# Tuning a nanobody against an ASCH domain

The target is an ASCH domain-containing protein from Chloroflexota.

Target sequence: MKALNVDQPWAELIIQGSKTIELRKTRSHHRGILAIRATKTVLVPLCLEFGLEPANLAKGAIIGTVELIDLIEMTPERFAALREQHLSQMFVPGKWKWGWVLANPKRLPTPNPCGALPGMFTLPDEIAGQIRIIR

Starting nanobody, numbered sequentially along the chain: QVQLVESGGGLVQAGGSLRLSCAASRSISNIFLMGWYRQAPGKQRELVADIIKSGSTNYADSVKGRFTIARDNAKNTAYLQMNSLKPEDTAVYYCNALVVGRGNYKLWGQGTQVTVSS

This is the structural model for those sequences.
Amino acid sequence: MKALNVDQPWAELIIQGSKTIELRKTRSHHRGILAIRATKTVLVPLCLEFGLEPANLAKGAIIGTVELIDLIEMTPERFAALREQHLSQMFVPGKWKWGWVLANPKRLPTPNPCGALPGMFTLPDEIAGQIRIIR
Amino acid sequence: QVQLVESGGGLVQAGGSLRLSCAASRSISNIFLMGWYRQAPGKQRELVADIIKSGSTNYADSVKGRFTIARDNAKNTAYLQMNSLKPEDTAVYYCNALVVGRGNYKLWGQGTQVTVSS
């Protein structure tokens, strides 16, 4: 099972279903189940902008899964057209080249504490097995 | 239940033209993106072209200048005009649609064969 590191509050917004497109510099050939790991980074001004309490957000843990169903190559026009899905304010050329299209968010009953490699990584079999059982 | 239906494939000689059509079986107001992928035998499926509701297009480098994608939003139909066809364009061409809304989902057509003879 693949996992993606996402800073807060973006990780929470993804699992809530409010953020349905994740912006990345690079593409992926992965499709299907994607575990969302909330990093230890919490962007407090963004939490307040979205009415989220920073102290209540999970950190360093897998908080849920989504399905990665598509990738959209971003242009300034496509970025603007999808703002309600990615929730970002400013297009930065070369930074947000790809929109990762997400579907079917599912929250874990309890966050699963998990160490990580940077970016997208493969979960240890034990953690992946636990997520499959309780999702 | 929405389905995508491709038409317009066939056999054509190199240098010729074909026009593919893809229509949704029902009206869907939130089809954000329609596009075409192709797959040759023994190869991976690759993006050919796509278009969003507002008209912004994207093309694979291998087809730029030869293929044109267009869309009729009222009919939920996409068209791929393929000019200056080459034998390497031979593939099954699959229409797809990305629906964006309360939930995101993707639709695929059954594919239409395009064969370009030398």

The structures here are all predicted, and every effect on binding is read from those models rather than measured.

## CDR2 and CDR3 at the target's charged residues

The first mutant, p.Thr57Gln/p.Lys106Tyr, ranks worse than the starting design. In CDR3, Lys106 forms a salt bridge with the target's Asp70. Tyrosine keeps a hydrogen bond there but gives up the charge pairing, while Gln57 in CDR2 loses threonine's faint contact with target Arg78. The binder's Leu98 also slips off target Ile72 and Val101. The starting design remains the parent.

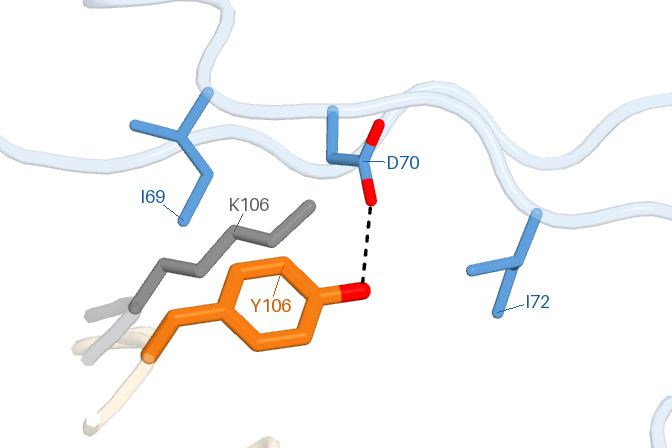
The p.Lys106Tyr swap near target Ile69, Asp70 and Ile72, with the old side chain gray, the new one orange and the target blue. Dashes in these pictures mark polar contacts in a single prediction; the description keeps to bonds found in a majority of the models.

With p.Ile51Thr/p.Ser56Asn, computed binding is essentially unchanged. Either residue at CDR2 position 51 only grazes target Arg78. Asn56 hydrogen-bonds to target Glu77 and Arg78 but loses serine's backbone hydrogen bond to the arginine, perhaps an even trade. Neither swap is kept.

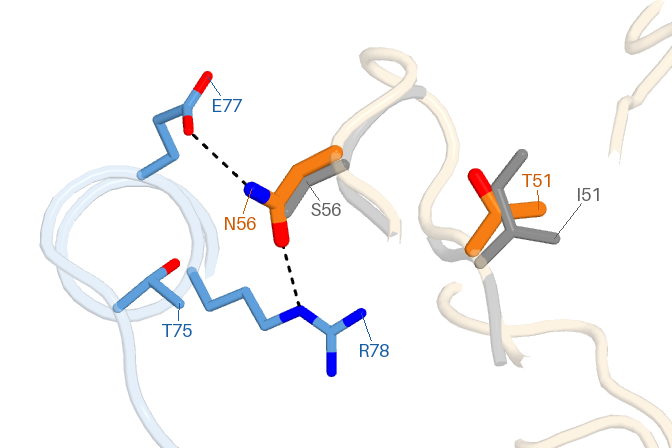
The p.Ile51Thr/p.Ser56Asn swaps with target Thr75, Glu77 and Arg78.

Predicted affinity is higher for p.Asn58Leu/p.Tyr105Glu, which becomes the parent. Asn58 in CDR2 hardly reaches target Glu73 and Arg78, whereas leucine packs against both. Long charged side chains have greasy stems, which probably suit it. Position 105 in CDR3 only brushes target Ile69 before and after, and the binder's Ser56 gains a hydrogen bond to target Glu77.

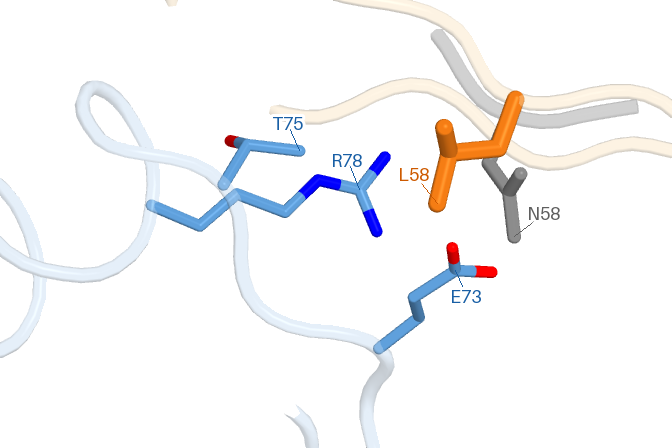
The p.Asn58Leu swap with target Glu73, Thr75 and Arg78.

## Around the target's helix and strands

Computed binding goes down with p.Phe32Tyr/p.Leu58Arg, and the parent stays. Phe32 in CDR1 rests on Ala81 and Leu82 of the target's helix, while tyrosine shifts to Ile72 and Leu82. Arg58 holds no steady contact, and the salt bridge from binder Asp50 to target Arg78 disappears. A second positive charge near that arginine may be unwelcome.

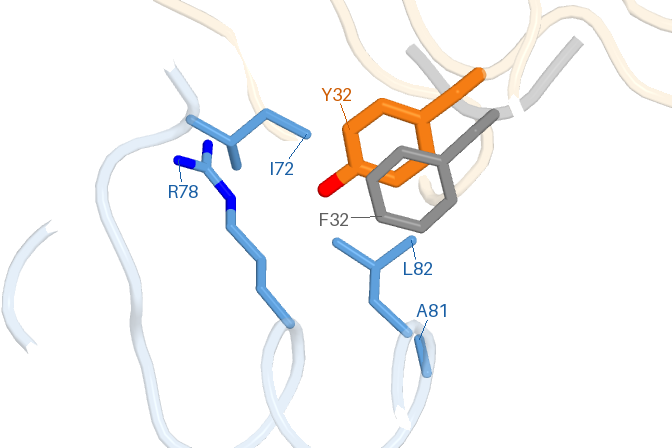
The p.Phe32Tyr swap with target Ile72, Arg78, Ala81 and Leu82.

The p.Asp50Met/p.Leu98Ile mutant is predicted to destabilize the complex severely and is dropped. No reliable pose emerges, so only the parent's contacts offer clues. Methionine cannot replace Asp50's salt bridge with target Arg78, and isoleucine branches closer to the backbone than the leucine lying on target Ile72 and Val101.

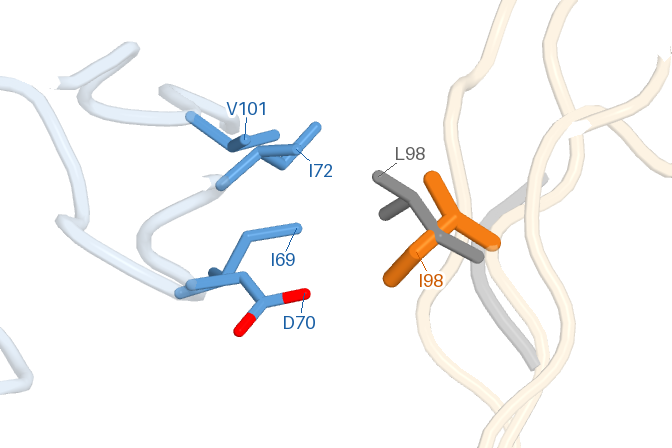
The p.Leu98Ile swap, laid onto the parent's pose, with target Ile69, Asp70, Ile72 and Val101.

Next, p.Leu58His/p.Leu98Lys ranks far worse, with no trustworthy binding mode, and is discarded. Both packing leucines become polar. Lysine would bring a charge to the target's hydrophobic Ile72 and Val101, and histidine a rigid ring to its Glu73 and Arg78. Either could be costly.

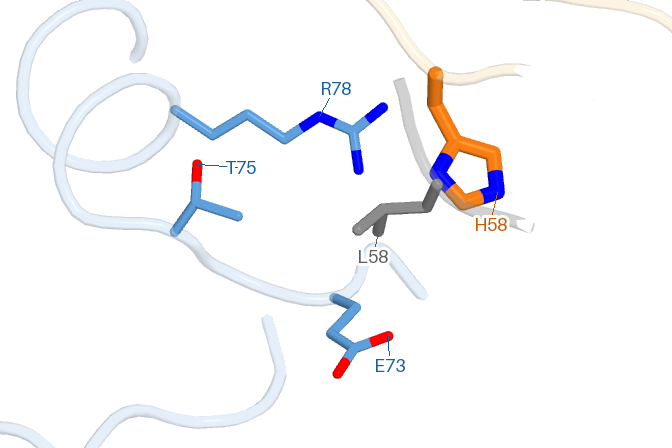
The p.Leu58His swap with target Glu73, Thr75 and Arg78.

For p.Thr57Tyr/p.Val100Tyr, predicted affinity is much lower, so the parent holds. Thr57 skims target Arg78, and Val100 in CDR3 leans on Gln85 of the target's helix. Two large rings may not fit here, although the placement is too uncertain to show a clash.

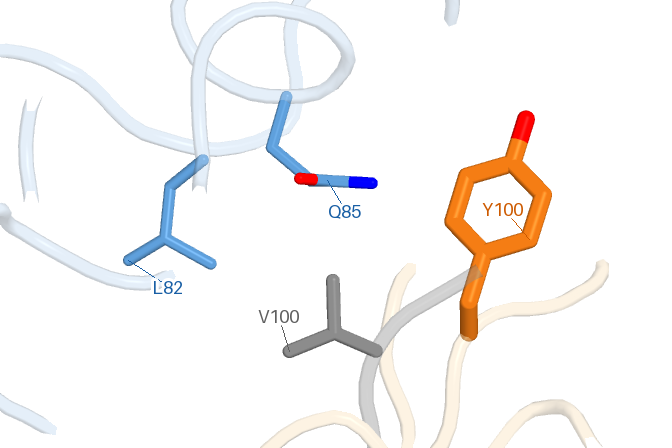
The p.Val100Tyr swap with target Leu82 and Gln85.

Computed binding falls steeply with p.Ile52Tyr/p.Val100Asn, which is also set aside. In the parent, Ile52 of CDR2 lies against target Arg78 and Val100 against target Gln85. One compact hydrophobic side chain becomes bulky and the other polar, plausibly spoiling both fits, but the mutant has no dependable pose.

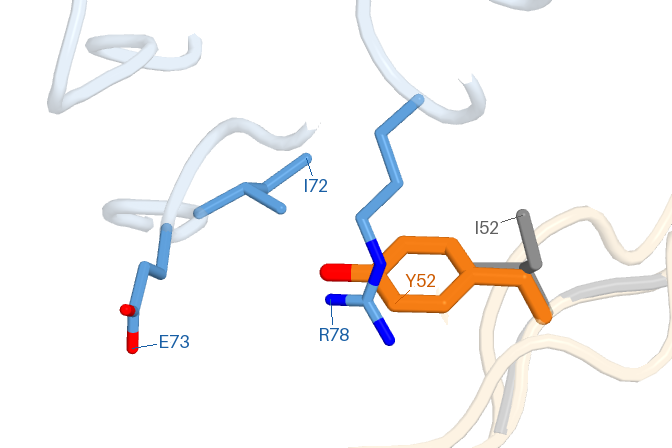
The p.Ile52Tyr swap, overlaid on the parent's pose, with target Ile72, Glu73 and Arg78.

The p.Ser54Arg/p.Val100Ile pair is predicted to stabilize the complex and is carried forward. In CDR2, Ser54 has no steady partner in the parent, and arginine just reaches target Glu77. Ile100 preserves valine's packing on target Gln85 with one more carbon. Added hydrophobic surface or charge attraction may help, but the contacts change little, and binder Ser56 even loses its hydrogen bond to Glu77.

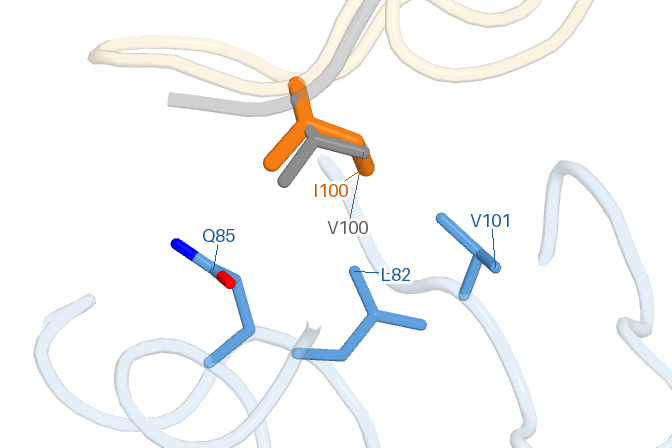
The p.Val100Ile swap with target Leu82, Gln85 and Val101.

## Salt bridges and hydrogen bonds

Against this new parent, p.Phe32Leu/p.Lys106Glu ranks much worse and is not kept. The model finds no convincing arrangement. Glu106 would face target Asp70 with a like charge where lysine made a salt bridge, and leucine offers target Ala81 and Leu82 less surface than phenylalanine does.

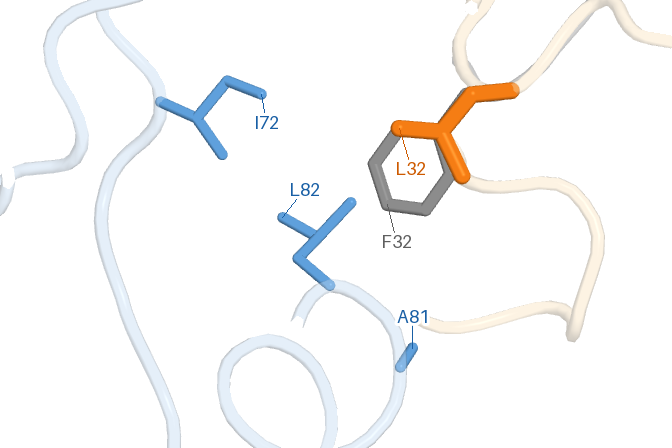
The p.Phe32Leu swap with target Ile72, Ala81 and Leu82.

Predicted affinity drops sharply for p.Asp50Glu/p.Glu105Pro, leaving no credible pose and the same parent. Glu50 retains the charge that pairs with target Arg78, but its extra length may misplace it. Position 105 has little contact beyond a touch on target Ile69, yet proline could distort the CDR3 backbone between Asn104 and Lys106.

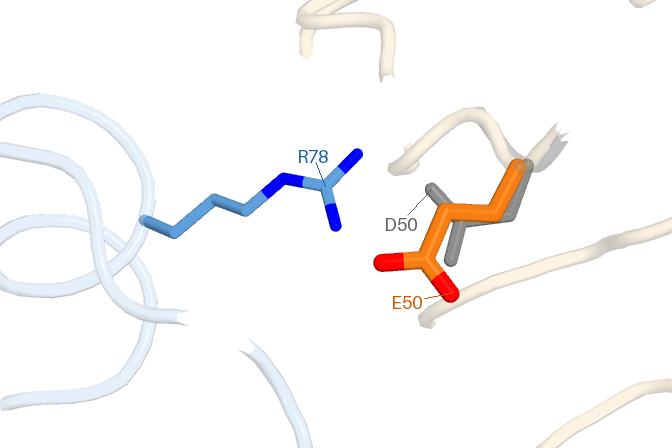
The p.Asp50Glu swap, placed on the parent's pose, with target Arg78.

With p.Leu33Asp/p.Asn104Leu, computed binding goes far down, and the mutant is dropped without a reliable pose. In CDR3, Asn104 hydrogen-bonds to target Thr20 and the backbone of target Leu102, bonds that a leucine side chain cannot make. Leu33 in CDR1 lies just within reach of target Arg78, and any attraction from aspartate there does not rescue the pair.

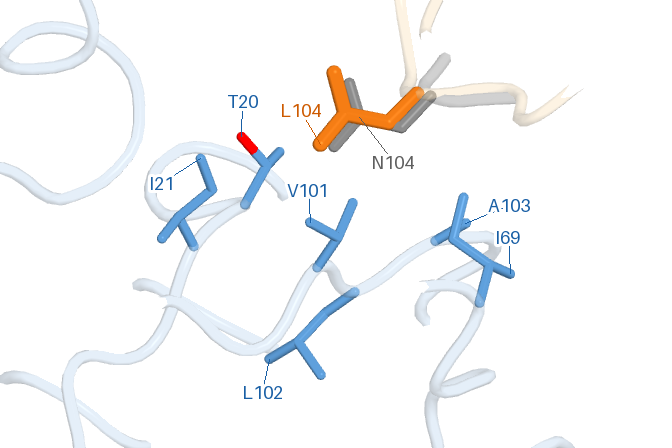
The p.Asn104Leu swap with target Thr20, Ile21, Ile69, Val101, Leu102 and Ala103.

## The neighborhood of target Arg78

The p.Leu33Phe/p.Leu58Val mutant ranks far below the parent, which stays. Phe33 gains packing on target Ile72 and Arg78, while the shorter Val58 keeps Arg78 but loses target Glu73. That lost reach may matter, though these contacts do not explain so large a fall.

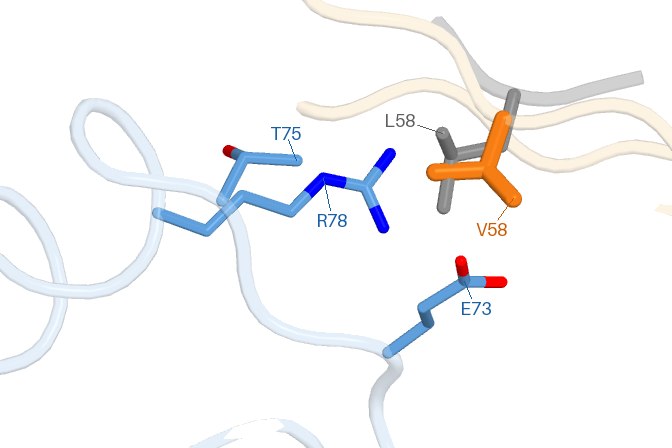
The p.Leu58Val swap with target Glu73, Thr75 and Arg78.

Computed binding goes up with p.Ile31Leu/p.Ser56Asp, making it the parent. Position 31 in CDR1 has no steady target contact either way. Asp56 turns serine's hydrogen bond with target Arg78 into a salt bridge, keeps the backbone hydrogen bond and adds a bond to target Thr75. These gains seem to outweigh the like charge of nearby target Glu77, although the swap is never tested alone.

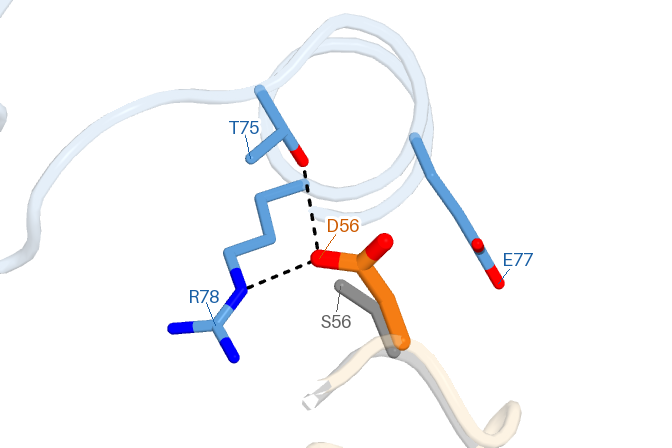
The p.Ser56Asp swap with target Thr75, Glu77 and Arg78.

## The CDR1 and CDR3 side

Predicted affinity stays about level with p.Ile28Val/p.Val99Leu, and the parent is retained. Neither position 28 in CDR1 nor 99 in CDR3 holds a lasting contact with the target before or after, which fits the indifference to these conservative swaps.

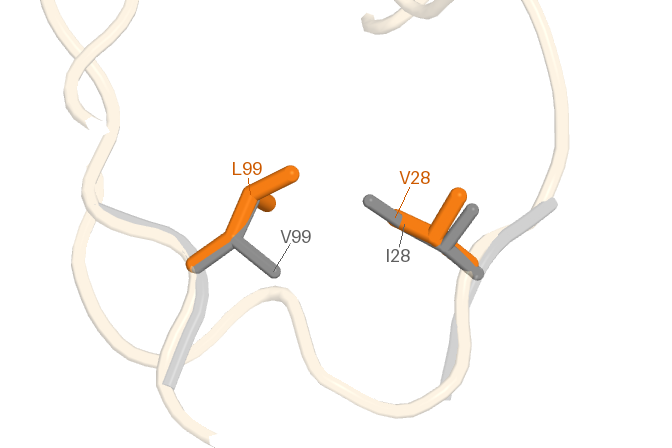
The p.Ile28Val/p.Val99Leu swaps, with no target residue close enough to draw.

The p.Leu98Trp/p.Glu105Met pair is predicted to destabilize the complex greatly and is left behind. Tryptophan keeps leucine's contacts with target Ile72 and Val101 and spreads onto Ile21 and Leu82. However, the binder's Ile100, which packs against Leu82 in the parent, loses that contact, suggesting crowding. Met105 also drifts from target Ile69.

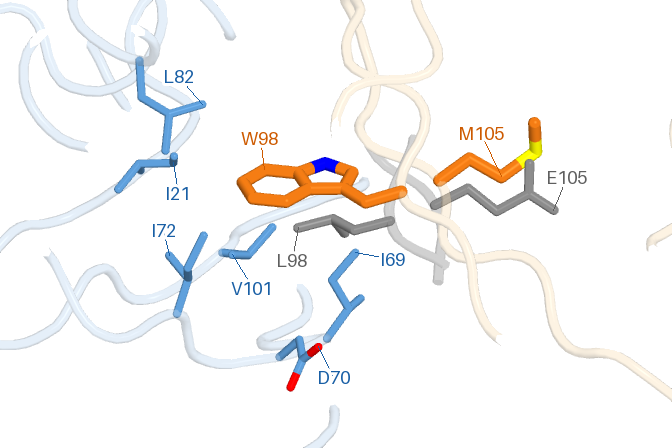
The p.Leu98Trp/p.Glu105Met swaps with target Ile21, Ile69, Asp70, Ile72, Leu82 and Val101.

For p.Ile100Asn/p.Lys106Arg, computed binding is down by a wide margin, so the parent stands. Arg106 preserves the salt bridge with target Asp70 and adds a hydrogen bond to the target's Ile69 backbone. Asn100 stays on target Gln85 but leaves Leu82 and bonds to Thr20, while binder Asn104 loses its own Thr20 bond. Binder Leu98 also comes off target Ile72. The new polar contacts apparently cannot make up for the disturbed packing.

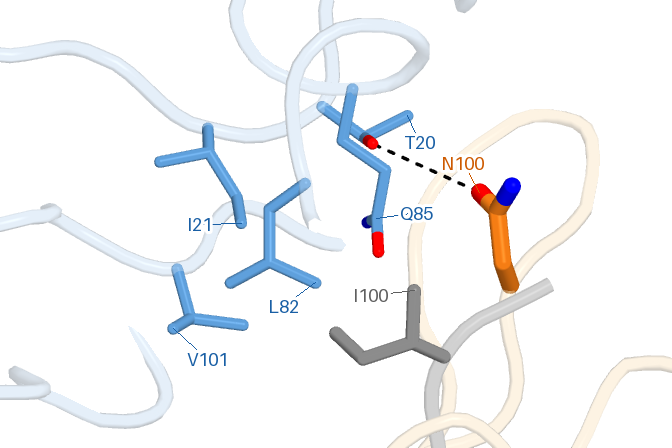
The p.Ile100Asn swap with target Thr20, Ile21, Leu82, Gln85 and Val101.

The p.Phe32Tyr/p.Gly55Lys mutant ranks far worse, lacks a dependable pose and is not adopted. Tyrosine adds a hydroxyl to the ring that sits on target Ala81 and Leu82. Gly55 has no steady target contact, but its flexibility may let CDR2 turn in a way that lysine resists.

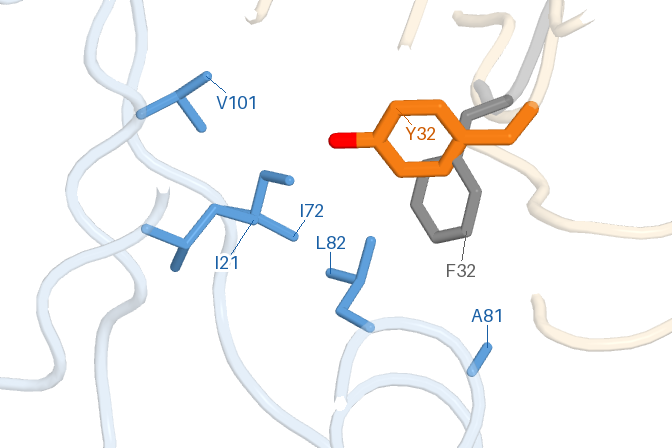
The p.Phe32Tyr swap, laid onto the parent's pose, with target Ile21, Ile72, Ala81, Leu82 and Val101.

## What this target wants

The best design carries p.Ile31Leu/p.Ser54Arg/p.Ser56Asp/p.Asn58Leu/p.Val100Ile/p.Tyr105Glu. It ranks far better than the start, and its interface is predicted with confidence.

Final sequence: QVQLVESGGGLVQAGGSLRLSCAASRSISNLFLMGWYRQAPGKQRELVADIIKRGDTLYADSVKGRFTIARDNAKNTAYLQMNSLKPEDTAVYYCNALVIGRGNEKLWGQGTQVTVSS

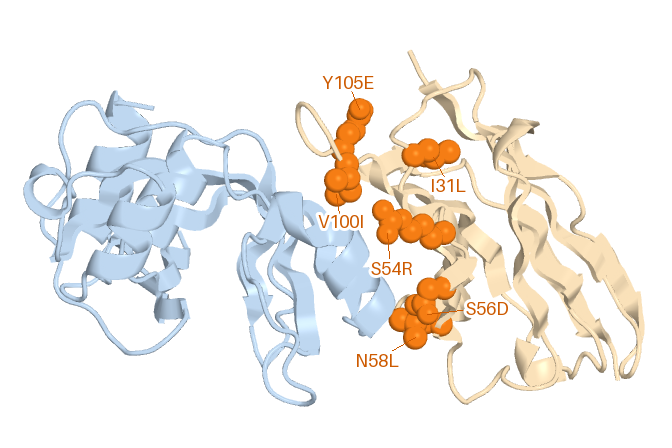
The final complex, with the target pale blue, the binder pale orange and the side chains that differ from the start as orange spheres.

The predictions favor surrounding target Arg78 with CDR2: aspartates at 50 and 56 for salt bridges, and Ile52 and Leu58 for packing. Along the target's helix, they favor Phe32 on Ala81 and Leu82, and a compact hydrophobic Ile100 on Leu82 and Gln85. Binder Arg54 also ends up against target Ala81.

The rest of CDR3 does best with Leu98 on target Ile72 and Val101, Asn104 hydrogen-bonding to target Thr20 and the Leu102 backbone, and a positive Lys106 facing target Asp70.

Since the swaps come in pairs, the cautions about single positions are inferences. The models argue against removing either original salt bridge, putting polar residues at 58, 98 or 100, adding bulky rings at 52, 98 or 100, or replacing Phe32. Above all, they favor side chains that fit without displacing their neighbors, as several mutants gain contacts and still rank worse.